Student: The target is a helix-turn-helix XRE-family like protein: MNVSKIDQFCKLHGLSRTDLEAAAGLSNGAIGKWERSVYGPSISQLMKVARYFKVSVDKLLVEEGGKIE

The starting design is an 80-residue minibinder: SAEEEQAAEQILYIAEIAVSAGPPLDEQEEDAETSIEVLKELRARFARRPGAGATLRRIRRLIRELKIKARLVRRKKALQ

The predicted pose of the binder on its target:
């Protein structure tokens, strides 16, 4: 999974990946695993992140190659 | 937009996996219920778009299948 949007939201909120993982109730290193894995996270894991940032899940899934402009 | 459609396709792909394989049993009910919530939001988005009939049918099928899965998992837990 492309985690660039998650990293962008972390930056906007002054959080490290580890801070987000703890705050959203994810295991330590989860975001790195999603980044390296073909399967990525479950919908429930994505929803934990989406609820923390108060955004819809699809805001987390917009691919970086789709332009940032 | 193309980005919204791309995100929707990713969500549908993950939901198909949740129906067929899914996470460990103790996580399946929460994952199915969360997936249904996300799919309902997607359904509302596509309900107003012309030409989205196939996508809406896919979303409704996945919601139905995930509801069945959640019910079965709850029954298994209640029998323990």
């Amino acid at each position: 999974m492309n985690v660039s949007k998650i990293d962008q939201f972390c930056k906007l909120h002054g959080l490290s990946r580890t801070d987000l993982e703890a705050a959203a109730g994810l295991s330590n290193g989860a975001i790195g695993k999603w980044e390296r894995s073909v399967y990525g996270p479950s919908i429930s894991q994505l929803m934990k992140v989406a609820r923390y940032f108060k955004v819809s899940v699809d805001k987390l899934l917009v691919e970086e190659g789709g332009k940032i402009e | 937009s193309a980005e919204e459609e791309q995100a929707a396709e990713q969500i549908l792909y993950i939901a198909e996996i949740a129906v067929s394989a899914g996470p460990p049993l103790d996580e399946q009910e929460e994952d199915a219920e969360t997936s249904i919530e996300v799919l309902k939001e997607l359904r509302a988005r596509f309900a107003r778009r012309p030409g989205a009939g196939a996508t809406l049918r896919r979303i409704r099928r996945l919601i139905r299948e995930l509801k069945i899965k959640a019910r079965l998992v709850r029954r298994k837990k209640a029998l323990q």

How does it sit?

Tutor: Every structure and outcome here comes from computational prediction, with nothing measured in a lab. On the binder's first helix, Glu3, Ala7, Gln10 and Ile11 lie along target Val57, Asp58, Leu61 and Val62, while Ile14 meets target Ser42 and Ile43. On its second helix, Asp31 hydrogen-bonds to target Ser44, and Thr34, Ser35 and Val38 gather around target Ile43 and Met47. Binder Glu37 and Arg45 form salt bridges with target Arg51 and Asp58, respectively.

Student: The first trial is Asp31Thr, replacing the aspartate bonded to the backbone and side chain of target Ser44. Does the binder stick better?

Tutor: No, predicted binding is worse, and the parent sequence, meaning the best design so far, stays. The variant cannot be placed reliably. Short, uncharged threonine may be unable to reproduce those bonds.

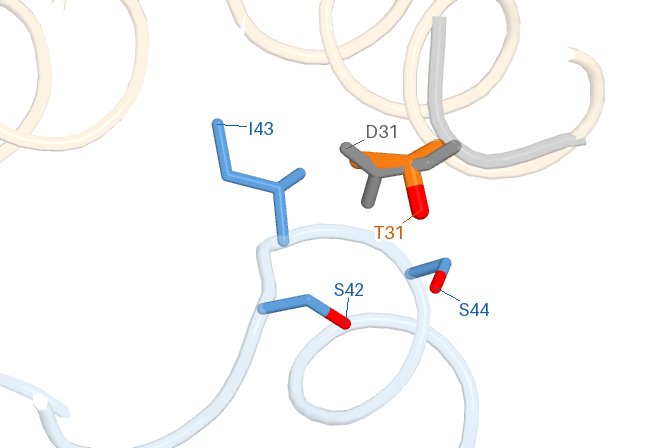
Asp31Thr laid onto the parent's pose, with the old side chain gray, the new one orange, and target Ser42, Ile43 and Ser44 blue. In every panel, a dashed line is a polar contact in that particular model; some don't hold up in repeat predictions, and the text doesn't count them.

Student: Binder Ile14 rests against target Ser42 and Ile43. What would you expect from Ile14Lys?

Tutor: Expect stronger binding, probably, so the change is carried forward. Lysine hydrogen-bonds to the backbone of target Tyr39 and Pro41 and lies against Ile43 and Leu46. Its carbon chain seems to suit the nonpolar surface while its amine reaches the loop's carbonyl oxygens. Binder Asp31 also trades the side chain of target Ser44 for bonds to Ser42 and the Ile43 backbone.

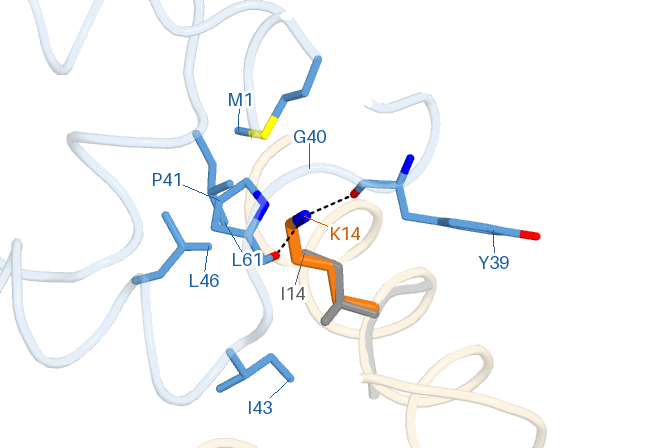
Ile14Lys beside target Tyr39, Pro41, Ile43 and Leu46.

Student: What is the expected outcome of Lys14Ile/Glu16Gln/Thr34Glu? Binder Lys14 holds that loop, Glu16 has no steady partner, and Thr34 touches target Ile43, Ser44 and Met47.

Tutor: Diminished binding is predicted, so the parent sequence stands. Ile14 loses the loop bonds. Glu34 pairs with target Arg51 and still touches Ser44, but leaves Ile43 and Met47. Either loss could contribute.

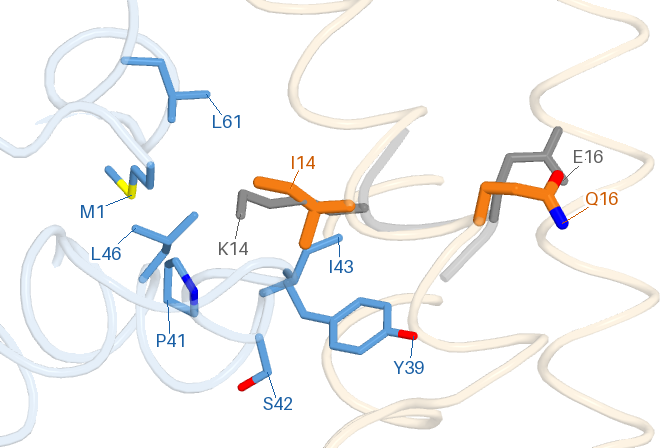
Lys14Ile and Glu16Gln, with target Tyr39, Pro41, Ser42 and Ile43.

Student: Binder Ile17 now touches target Tyr39, and Asp31 bonds to target Ser42, Ile43 and Ser44. Should Ile17Val/Asp31Thr go into affinity maturation?

Tutor: No, it seems to undermine predicted binding severely. No dependable arrangement emerges, so there are no contacts to read. Asp31Thr is unfavorable alone, making it a suspect, though the smaller valine may add to the damage.

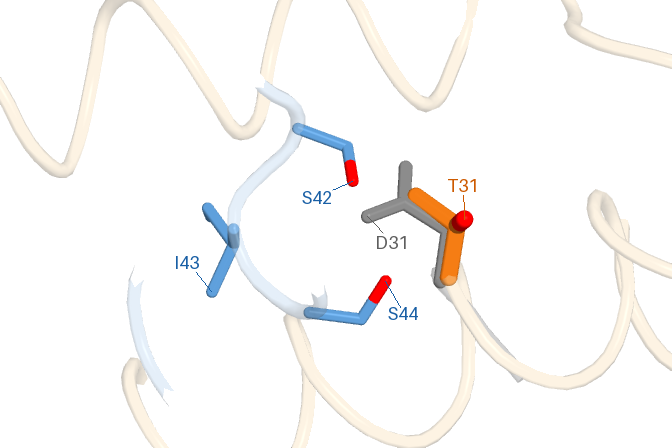
Asp31Thr laid onto the parent's pose near target Ser42, Ile43 and Ser44.

Student: Asp31Glu/Val38Ile changes that same aspartate and a valine touching target Ile43 and Met47. Would binding suffer?

Tutor: No, it is predicted to hold steady, and the parent sequence is retained. Glu31 keeps the hydrogen bonds and adds one to the side chain of target Ser44, while Ile38 touches target Ile43 and Val57. A longer carboxylate appears acceptable, at least in this pairing.

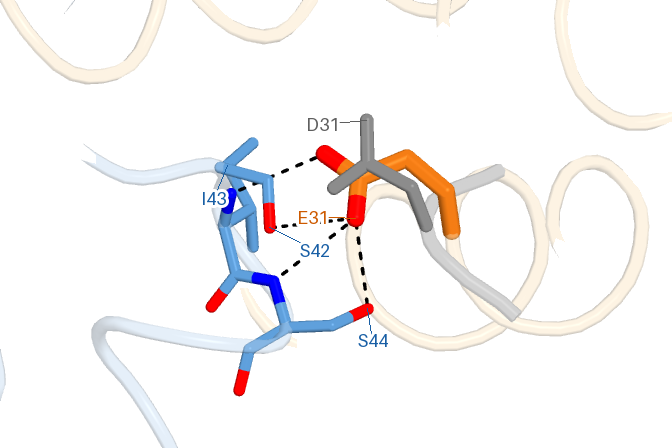
Asp31Glu with target Ser42, Ile43 and Ser44.

Student: Which way does affinity move with Ile17His, at the binder position touching target Tyr39?

Tutor: Upward, in the prediction, and His17 joins the parent sequence. It still touches target Tyr39, as binder Tyr13 now does, and binder Asp31 regains its bond to the side chain of target Ser44. Histidine's flat ring may fit against the tyrosine better than a branched side chain does.

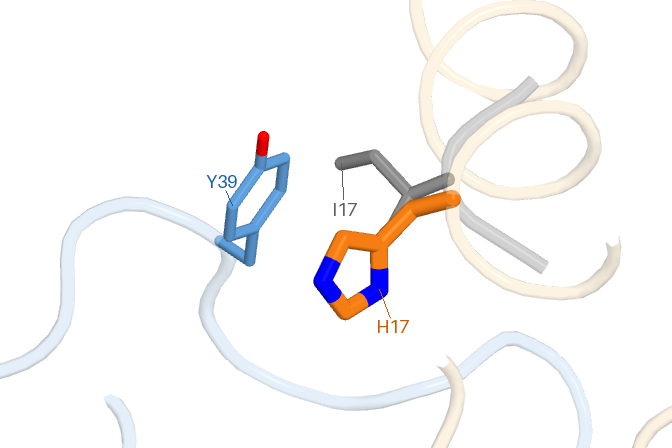
Ile17His beside target Tyr39.

Student: Binder Glu3 touches target Val62, Gln6 only grazes the loop around it, and Glu9 has no lasting contact. Does Glu3His/Gln6Met/Glu9Lys make the binder stick better?

Tutor: Yes, modelled binding improves, and all three are kept. His3 hydrogen-bonds to the backbone of target Asp58, Met6 lies across target Leu61, Val62 and Glu63, and Lys9 has no steady partner. The added packing may help, as may shedding negative charge near an acidic stretch of the target, but the contributions cannot be separated.

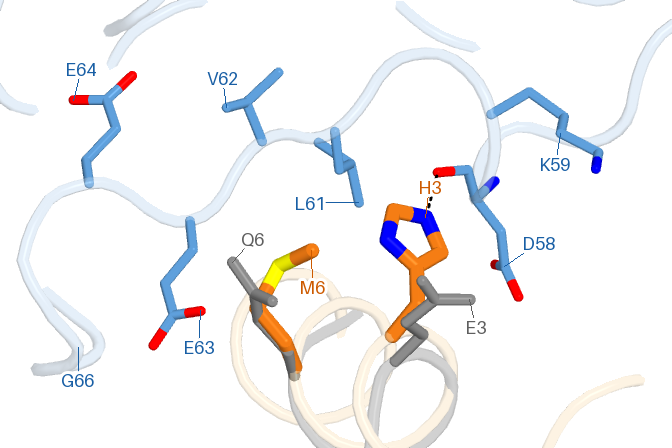
Gln6Met and Glu3His with target Asp58, Leu61, Val62 and Glu63.

Student: Binder Gln10 rests on target Leu61 and bonds to the backbone of Val62. What would you expect from Gln10Asp?

Tutor: Expect much weaker binding, so Gln10 stays. Aspartate still touches target Leu61 but loses the hydrogen bond, and binder Met6 slips off target Leu61 and Glu63. Aspartate is probably too short for that bond, and its charge may sit poorly beside leucine.

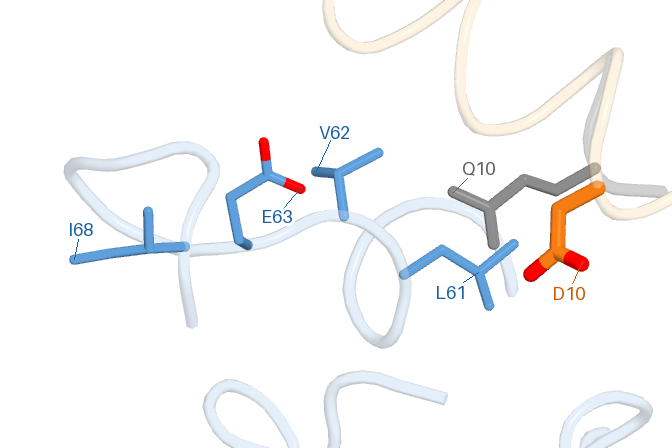
Gln10Asp with target Leu61, Val62 and Glu63.

Student: What is the expected outcome of Tyr13Ile/Pro23Gly? Binder Tyr13 leans on target Tyr39, while Pro23 sits in a binder loop without a steady target contact.

Tutor: Probably improved binding, by the prediction, and both enter the parent sequence. Neither new residue holds on to the target. Binder Asp31 gains a bond to the backbone of target Ile43 and loses one to the Ser44 side chain. These contacts do not explain the gain.

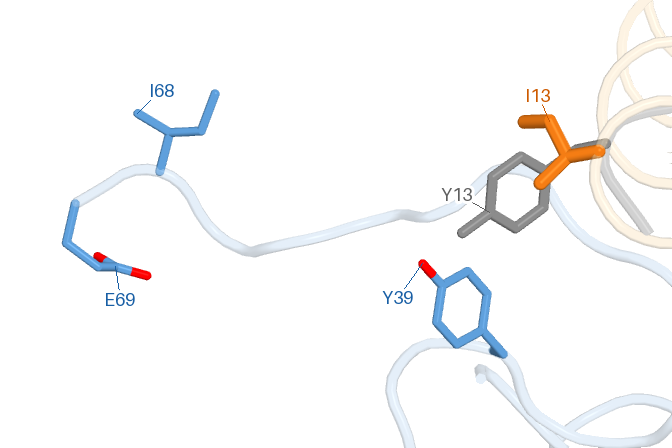
Tyr13Ile with target Tyr39, Ile68 and Glu69.

Student: Binder Asp31 now bonds to the backbone of target Ile43 and Ser44. Should Asp31Gln go forward?

Tutor: No, computed binding falls sharply. Glutamine only brushes target Ser42 and Ser44, and binder Glu30 loses its contact with Ser44. Target Ile43 and Ser44 begin a helix, where exposed backbone NH groups welcome a well-placed acceptor, especially a negative one. Being both longer than aspartate and neutral may leave glutamine ill suited.

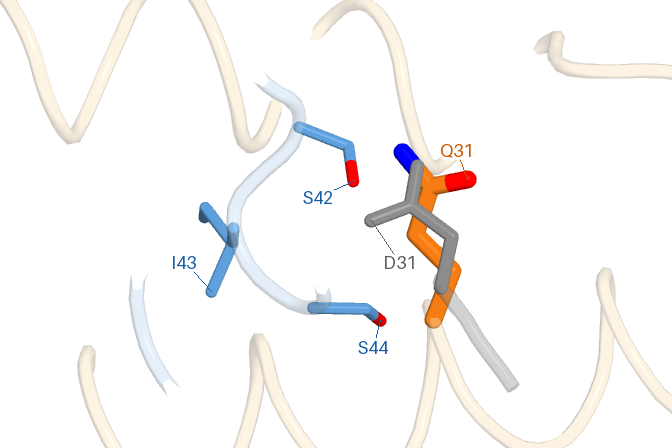
Asp31Gln with target Ser42, Ile43 and Ser44.

Student: If Asp31Pro replaced that same backbone-bonded aspartate, would binding suffer?

Tutor: Yes, it is predicted to suffer greatly, so Asp31 remains. Proline scarcely reaches target Ser44, and binder Thr34 loses target Ile43. Proline's side chain cannot accept hydrogen bonds, and it may also distort the binder's helix.

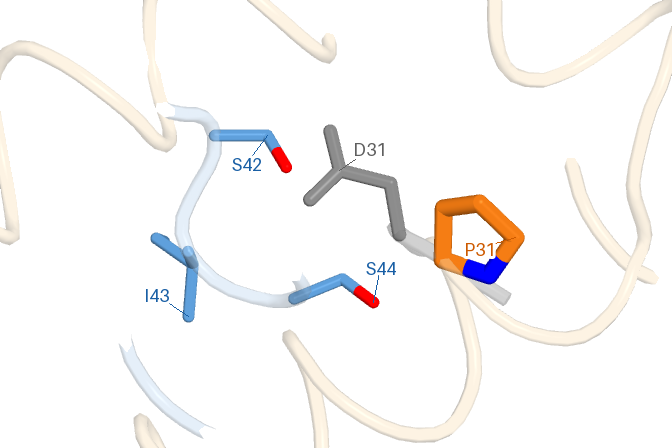
Asp31Pro with target Ser42, Ile43 and Ser44.

Student: Binder Lys14 still bonds to target Tyr39 and Pro41 and touches Ile43 and Leu46. Where does affinity move with Lys14Ile alone?

Tutor: Downward, as modelled, and lysine stays. Isoleucine touches target Ser42 and Ile43 but makes no loop bonds. With no other contacts shifting, this supports the idea that lysine's own interactions matter.

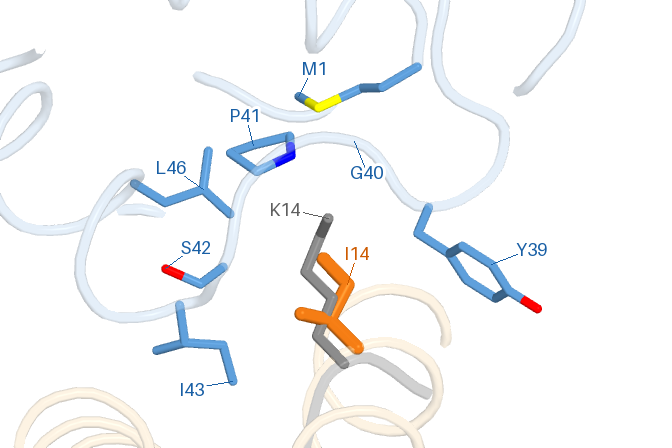
Lys14Ile with target Tyr39, Pro41, Ser42 and Ile43.

Student: Does Gln10His/Lys14Arg/Ala15Gly make the binder stick better? Gln10 engages target Leu61 and Val62, Lys14 holds the target's Tyr39 loop, and Ala15 just skims target Ile43.

Tutor: No, predicted binding is far worse, and none is kept. Arg14 makes the same contacts as lysine, His10 keeps target Leu61 but loses the Val62 bond, and Gly15 remains marginal. The lost bond, arginine's bulk or glycine's tendency to loosen helices could each contribute.

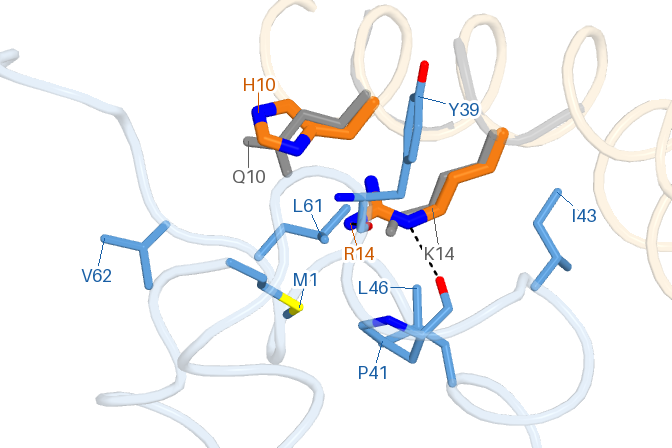
Lys14Arg and Gln10His with target Tyr39, Pro41, Leu61 and Val62.

Student: What would you expect from Lys14Ser/Arg45Ala, replacing the loop-binding lysine and the arginine paired with target Asp58?

Tutor: Expect far weaker binding, leaving the parent sequence as it is. Ser14 keeps target Pro41 and Ile43 but misses Tyr39 and Leu46, and Ala45 makes no salt bridge. Binder His3 loses its hydrogen bond, and Met6 comes off target Leu61 and Val62. Shortening both side chains plausibly loosens separate parts of the interface.

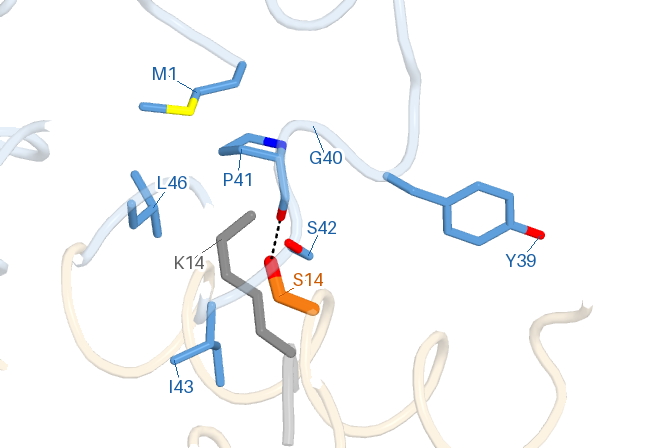
Lys14Ser with target Tyr39, Pro41, Ile43 and Leu46.

Student: Binder Met6 covers target Leu61 through Glu63, Thr34 touches target Ile43, Ser44 and Met47, and Arg45 pairs with target Asp58. What is the expected outcome of Met6Phe/Thr34Leu/Arg45Lys?

Tutor: Greatly diminished binding is predicted, so these are dropped. Phe6 and Lys45 keep their predecessors' partners, but Leu34 loses target Ile43, and binder Gln10 loses both Leu61 and Val62 on the target. The bulkier residues may disturb the fit, though no single change can be blamed.

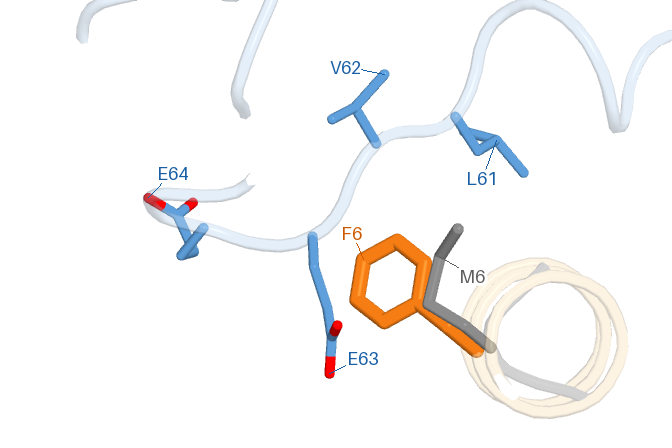
Met6Phe with target Leu61, Val62 and Glu63.

Student: Should Lys14Gln go into affinity maturation, replacing the lysine bonded to target Tyr39 and Pro41?

Tutor: No, it seems to undermine modelled binding badly. The binder's placement is too uncertain to read contacts from. Glutamine can donate hydrogen bonds, so lysine's reach or charge may be what is missing.

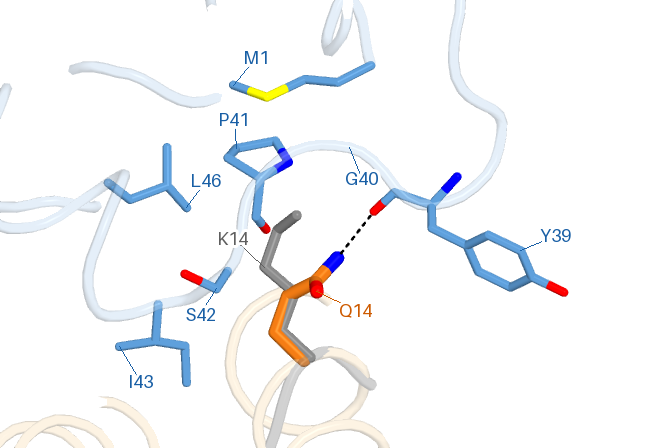
Lys14Gln with target Tyr39, Pro41, Ile43 and Leu46.

Student: Would binding suffer with Glu4Arg/Lys14Leu/Arg45Leu? Binder Glu4 grazes target Asp58, Arg45 pairs with it, and Lys14 holds the target's Tyr39 loop.

Tutor: Yes, a large loss is predicted, and the parent sequence stands. Arg4 stays peripheral, Leu14 touches only target Ile43, and Leu45 has no steady partner. Binder Met6 again leaves target Leu61 and Val62. Losing the loop bonds and salt bridge together is a likely cause.

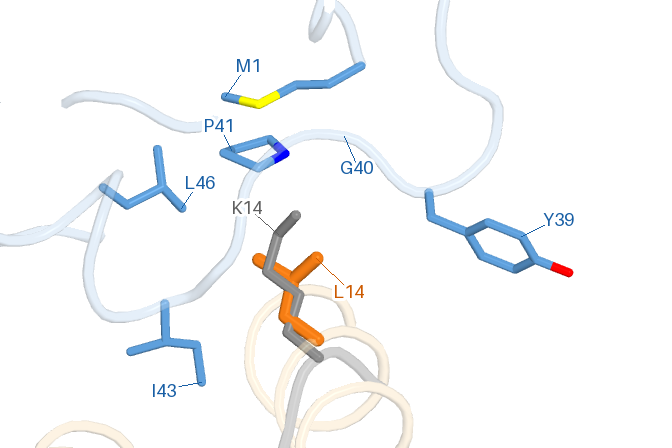
Lys14Leu with target Tyr39, Pro41, Ile43 and Leu46.

Student: Binder Gln10 engages target Leu61 and Val62, and Asp31 the backbone of target Ile43 and Ser44. Which way does affinity move with Gln10Trp/Asp31Asn?

Tutor: Predicted affinity stays about where it is, so the pair is not adopted. Trp10 spreads over target Ile43, Leu46, Val57, Leu61 and Ile68. Asn31 keeps the backbone bonds and adds one to the side chain of target Ser44. However, binder Lys14 loses target Leu46, Thr34 loses target Ile43, and Arg45 loses its salt bridge. Gains and losses may cancel.

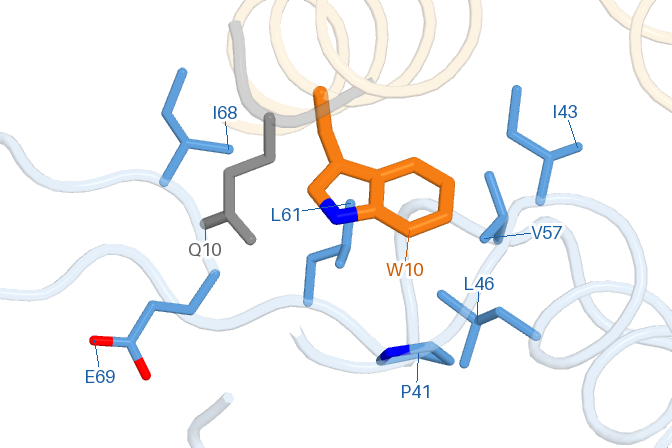
Gln10Trp with target Ile43, Leu46, Val57, Leu61 and Ile68.

Student: Which design ranks best overall?

Tutor: The one carrying Glu3His/Gln6Met/Glu9Lys/Tyr13Ile/Ile14Lys/Ile17His/Pro23Gly. It ranks far above the start, with a confidently predicted interface. Its sequence is: SAHEEMAAKQILIKAEHAVSAGGPLDEQEEDAETSIEVLKELRARFARRPGAGATLRRIRRLIRELKIKARLVRRKKALQ

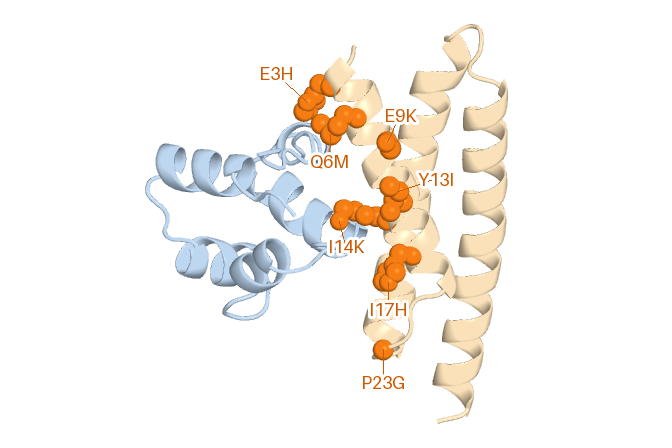
The final complex, with the target pale blue, the binder pale orange, and side chains that differ from the start as orange spheres.

Student: What does this target want from a binder?

Tutor: The predictions favor hydrogen bonds to its exposed backbone, arranged around a nonpolar patch. At binder position 14 they favor lysine, which crosses target Ile43 and Leu46 to reach Tyr39 and Pro41. At 31 they favor an acceptor such as aspartate facing target Ile43 and Ser44, with glutamate and asparagine each tolerated alongside another change.

Around these, the favored design places Gln10 and Met6 on the target's Leu61 loop, compact Thr34 and Val38 on target Ile43 and Met47, and His3 and Arg45 at target Asp58, while Glu30 pairs with target Lys48. Most of these are not examined singly. Histidine is also preferred to isoleucine at binder position 17.

The predictions disfavor isoleucine or glutamine at 14, threonine, glutamine or proline at 31, and aspartate at 10, along with combinations that give up both the Lys14 loop bonds and the Arg45 salt bridge.